The target was a Rieske domain-containing protein from Pseudomonadota: MAIHDAGKADELAIGERKLLKLNGEKILLFRLESGYHAVQANCTHLMMPLKKGKLLDGKTLQCPIHRAEFDVASGEVIKWANFPPGIQALNIVRKEKCLKTYAVSVEDGQLSVEV

The starting binder was a nanobody: QVQLQESGGGLVQPGGSLRLSCAASGFSPDDLALYWVRQAPEKGLEWVSTIDLHDDYTYYKDSVKGRFTVSRDNAKNTLYLQMNSLKPEDAAQYYCAKRPDDDYDEWEAGLSYLYRGQGTQVTVSS

The site comprised target residues D10 to L19, R31, E33 and K51 to G58, a surface mixing charged and hydrophobic side chains with accessible backbone. The nanobody's CDR1 lay against target K52 and K54, CDR2 reached from I14 to the stretch around L55, and CDR3 met E16, K18 and K51. Numbering is sequential along each chain and follows no antibody scheme. All structures and outcomes described here were computed, and none was measured.

## Variant 1: position 50

Changing T to I at position 50, in CDR2, gave a variant that underperformed the starting design in silico. Binder T50 had hydrogen-bonded to the backbone of target I14, whereas the variant could not be placed reliably. Isoleucine has no hydroxyl, which suggests that this bond mattered.

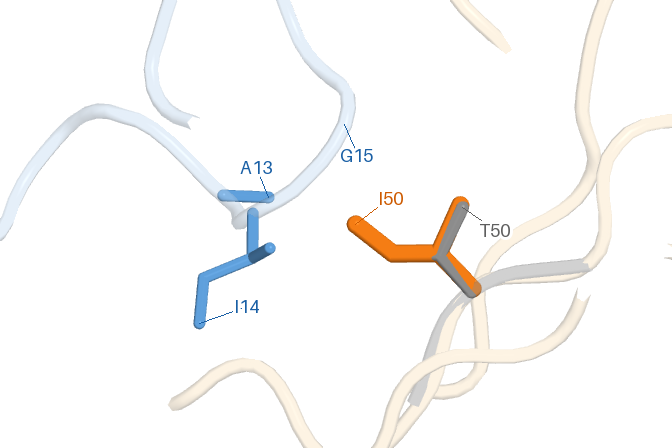
T to I at position 50 is overlaid on the earlier pose, with the old side chain gray, the new one orange and target A13, I14 and G15 blue. Dashes in these pictures mark polar contacts in a single prediction; the text goes by what most predictions agree on, which may be fewer bonds.

## Variant 2: position 55

The CDR2 substitution D to R at position 55 underperformed in silico, leaving the start as the incumbent. Binder D55 had hydrogen-bonded to the backbone of target D57, despite their like charges. Arginine could in principle relieve that repulsion, but no dependable pose emerged. Its length may have been incompatible with the backbone contact.

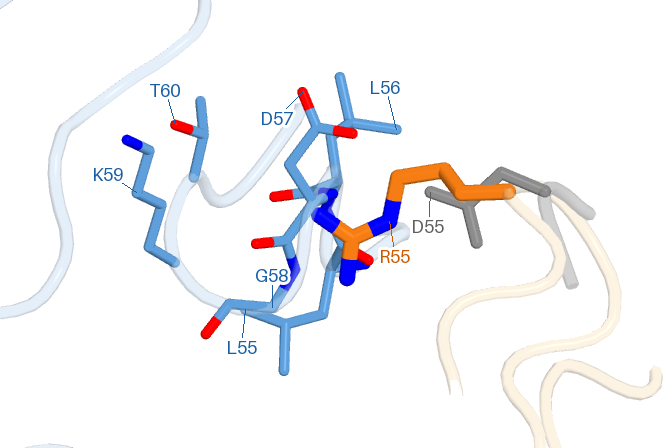
D to R at position 55 is overlaid on the earlier pose near target L56, D57 and K59.

## Variant 3: position 59

With Y to L at position 59, in CDR2, the nanobody underperformed the incumbent in silico. The tyrosine had rested against target I14, G15, E33 and G58. Leucine left the binding geometry uncertain, perhaps because it could not span that patch.

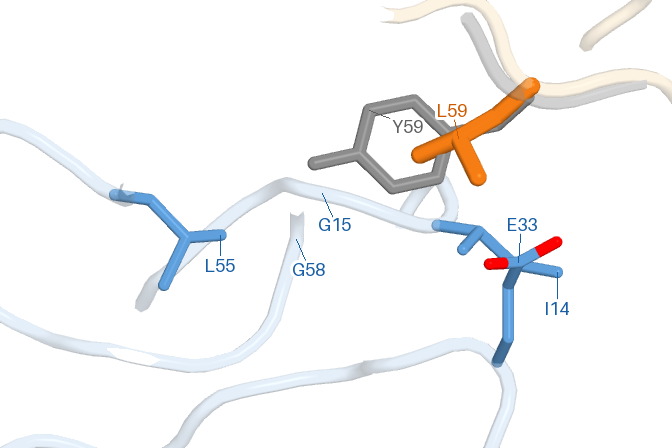
Y to L at position 59 is overlaid on the earlier pose near target I14, G15, E33 and G58.

## Variant 4: position 54

A variant carrying H to W at position 54 underperformed in silico. This CDR2 histidine had packed against target K54 and L55 and hydrogen-bonded to the L55 backbone. Tryptophan yielded no trustworthy pose, possibly because its larger ring system could not fit the same way.

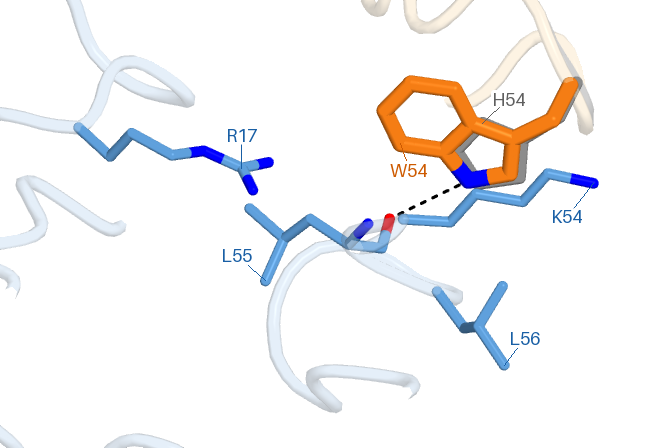
H to W at position 54 is shown with target R17, K54, L55 and L56.

## Variant 5: position 32

In CDR1, L to Q at position 32 underperformed the incumbent in silico. The leucine had lain against target K52 and K54, whose long hydrocarbon stems can accommodate a nonpolar partner. Polar glutamine may have suited them less well, although its pose was too uncertain to interpret.

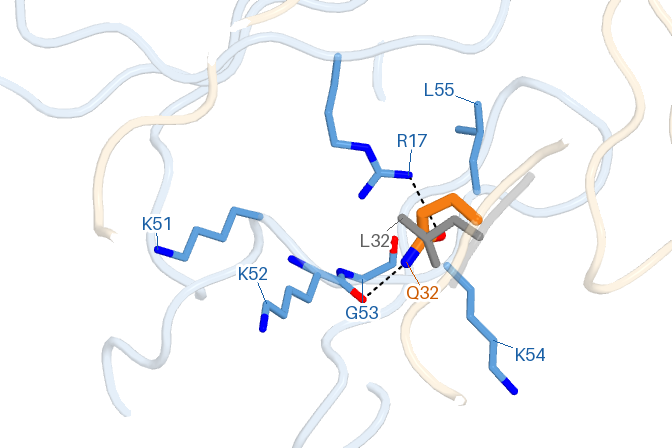
L to Q at position 32 is shown near target K52, G53 and K54.

## Variant 6: position 52

The substitution D to M at position 52, in CDR2, outperformed the incumbent in silico and was carried forward. Aspartate had only grazed target L55, whereas methionine packed against it. Binder Y59 also gained a hydrogen bond to the backbone of target G58. A flexible, nonpolar side chain probably matched the target leucine better than a short carboxylate did.

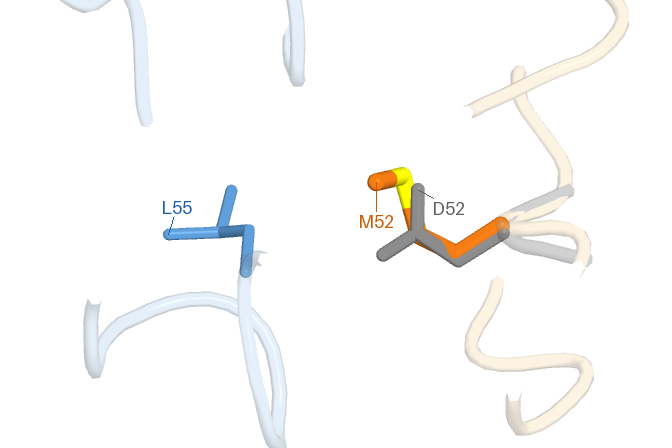
D to M at position 52 is shown beside target L55.

## Variant 7: position 104

In CDR3, Y to G at position 104 outperformed the new incumbent in silico and was kept alongside M52. Tyrosine had made marginal contact with target L19 and K51, and glycine merely brushed K51. Elsewhere, binder A109 now packed against target E16, and the backbone of binder G110 hydrogen-bonded to it. Binder R99 lost its salt bridge to E16 and its bond to the target R17 backbone. Glycine may have freed the loop to settle differently.

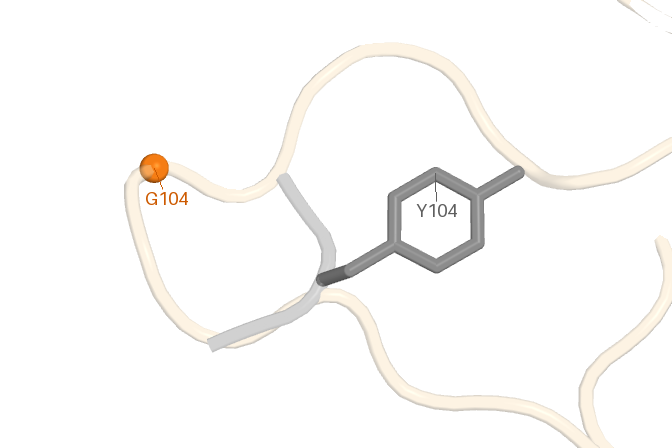
Y to G at position 104 is shown with the old binder overlaid on the new pose and no target residue close enough to draw.

## Variant 8: position 57

Adding Y to L at position 57, in CDR2, produced a variant that outperformed the incumbent in silico. Tyrosine had contacted target D57 and G58, while leucine kept only D57. Binder Y59 lost its contact with target G15 and its bond to G58, but binder D55 no longer sat close to the like charge of target D57. Reduced repulsion may explain the gain. The incumbent now carried M52, L57 and G104.

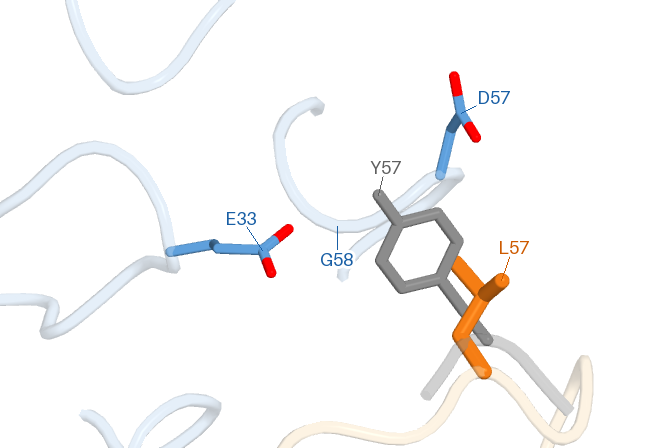
Y to L at position 57 is shown with target E33, D57 and G58.

## Variant 9: position 35

The CDR1 substitution Y to L at position 35 roughly matched the incumbent in silico and was not kept. Packing shifted from target A13 to E16. Binder R99 regained its bonds to target E16 and R17, while binder W107, G110 and L111 lost hydrogen bonds. These changes may have offset one another.

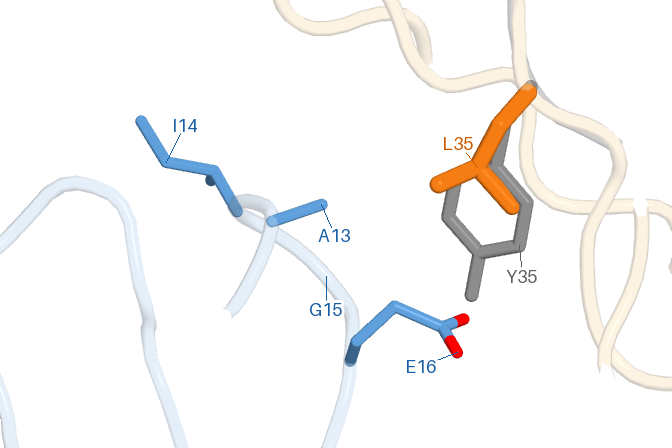
Y to L at position 35 is shown along target A13 to E16.

## Variant 10: position 107

Changing W to Y at position 107, in CDR3, made little difference in silico, so the incumbent stood. Tyrosine preserved the packing against target R17, L19 and K51 but lost tryptophan's contact with K52 and its bond to the R17 backbone. A smaller aromatic ring apparently sufficed, perhaps helped by binder R99 bonding again to target E16 and R17.

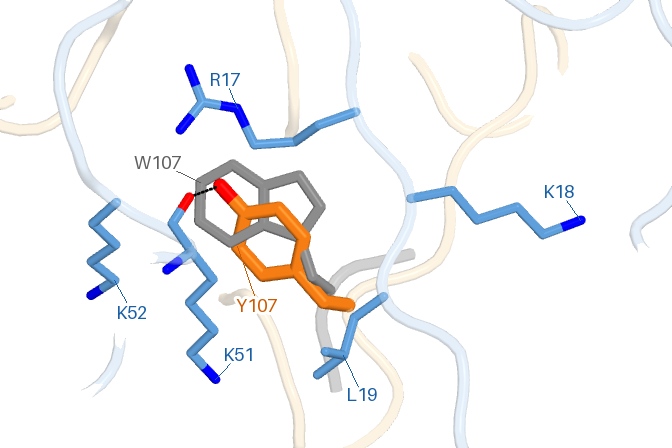
W to Y at position 107 is shown with target R17, L19, K51 and K52.

## Variant 11: position 32

With L to T at position 32, the design underperformed in silico. In the incumbent, this CDR1 leucine only skimmed target R17, K52, G53 and K54, and threonine lost touch with the lysines. Together with the glutamine result, this suggested a preference for a nonpolar side chain, even where contact was light.

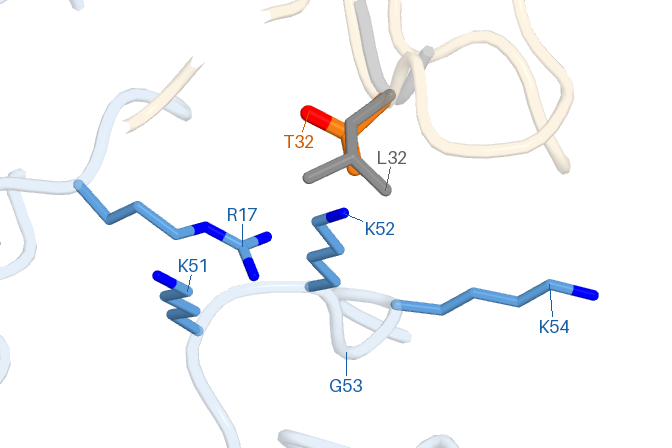
L to T at position 32 is shown near target R17, K52, G53 and K54.

## Variant 12: position 109

The CDR3 substitution A to I at position 109 underperformed the incumbent in silico. Alanine had nestled against target K18, whereas isoleucine made only glancing contact with E11. Binder W107 and G110 also lost their hydrogen bonds. Although binder Y35 and R99 gained bonds, the branched side chain probably disturbed the loop's close fit.

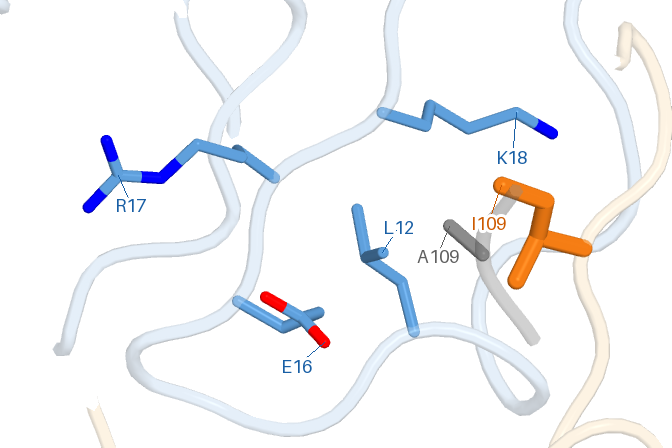
A to I at position 109 is shown with target L12, E16, R17 and K18.

## Variant 13: position 59

Made again in the current incumbent, Y to L at position 59 underperformed in silico by a wide margin. Leucine kept the contact with target I14 but no longer reached E33, and hydrogen bonds in CDR3 rearranged. The results in both backgrounds suggested that tyrosine's reach mattered here.

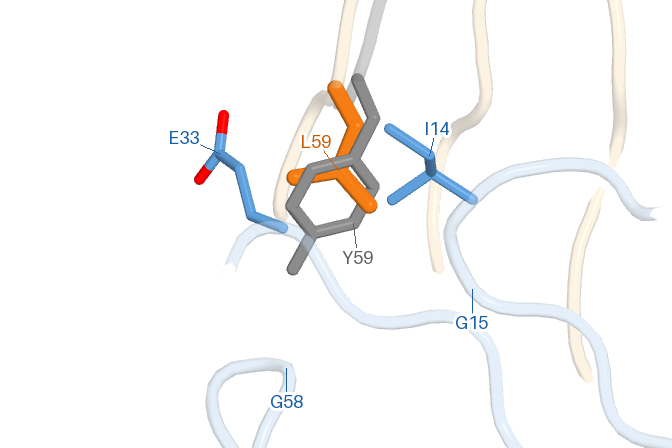
Y to L at position 59 is shown with target I14, G15, E33 and G58.

## Variant 14: position 110

A variant with G to I at position 110, in CDR3, ran about level with the incumbent in silico and was set aside. Glycine's backbone bond to target E16 gave way to packing against E11. Binder W107 and A109 lost contacts, but binder Y35 and R99 engaged E16, plausibly compensating.

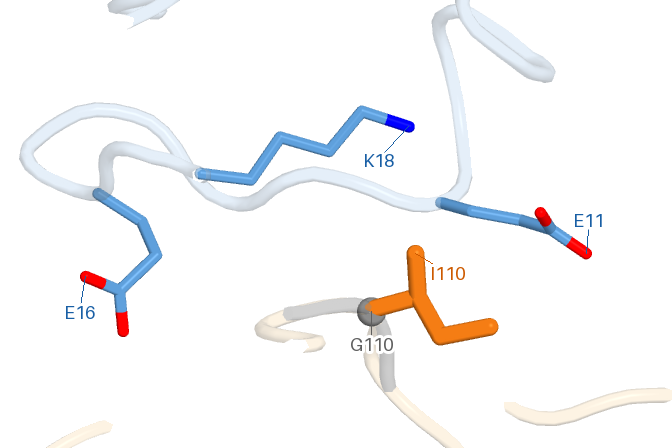
G to I at position 110 is shown with target E11, E16 and K18.

## Variant 15: position 105

In silico, D to E at position 105 performed much like the incumbent, which was retained. This CDR3 residue exchanged a backbone hydrogen bond to target K51 for a salt bridge with K26, while binder W107 lost its bond to target R17. The longer acid thus found a new partner without evident net benefit.

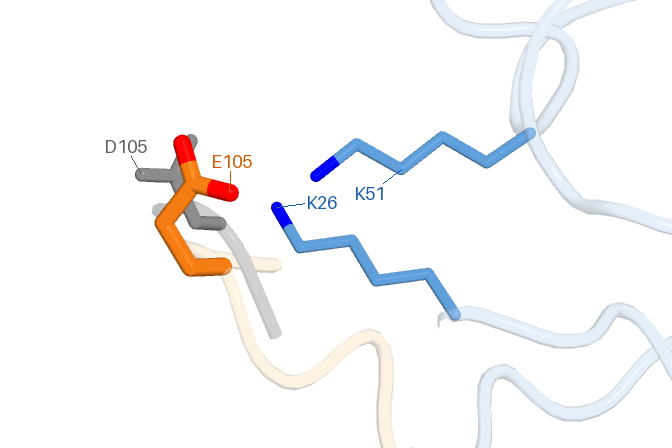
D to E at position 105 is shown with target K26 and K51.

## Variant 16: position 111

The CDR3 substitution L to Y at position 111 was on a par with the incumbent in silico and was not adopted. Leucine had packed against target E11 and shared a main-chain hydrogen bond with it. Tyrosine covered target E11 to A13 and bonded to the backbone of D10, L12 and A13. Binder W107, however, lost its bond to target R17 and its packing against L19 and K52, which may have cancelled the gain.

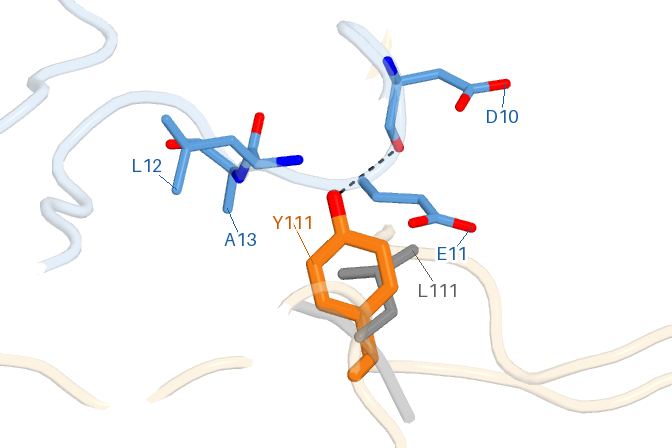
L to Y at position 111 is shown along target D10 to A13.

## The resulting design

Variant 8 was the best overall, combining D to M at position 52, Y to L at position 57 and Y to G at position 104. It far outperformed the start in silico, and its interface was predicted with confidence.

Its sequence was: QVQLQESGGGLVQPGGSLRLSCAASGFSPDDLALYWVRQAPEKGLEWVSTIMLHDDLTYYKDSVKGRFTVSRDNAKNTLYLQMNSLKPEDAAQYYCAKRPDDDGDEWEAGLSYLYRGQGTQVTVSS

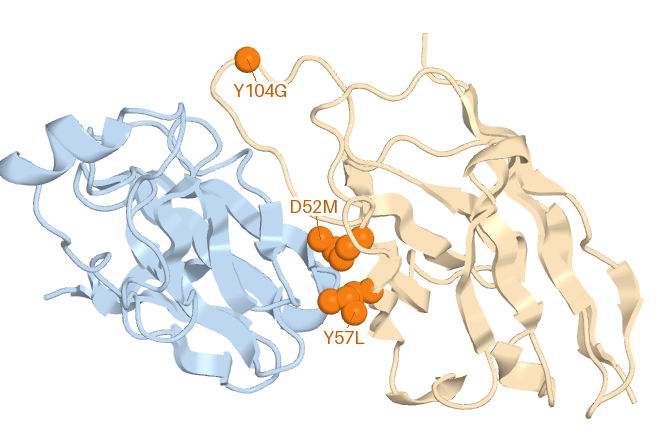
The final complex is shown with the target pale blue, the binder pale orange and the side chains that differ from the start as orange spheres.

In CDR2, the predictions favored nonpolar M52 against target L55, leucine at binder position 57, and aromatic Y59 spanning target I14 and E33. They also favored keeping binder T50 and H54, which hydrogen-bonded to the backbone of target I14 and L55, respectively. Around this core, binder Y35 and W47 covered target A13, and binder D30 paired with target K52.

In CDR3, the predictions favored glycine at 104 and a small side chain at 109, against target K18. Either tryptophan or tyrosine served at 107, against target R17, L19 and K51. Binder positions 35, 105, 110 and 111 tolerated the alternatives tried, with new contacts arriving at the expense of others.

The choices to avoid, by these predictions, were polar residues at binder position 32, loss of the hydroxyl at 50, added bulk at 54 or 109, arginine at 55 and, especially, leucine in place of tyrosine at 59.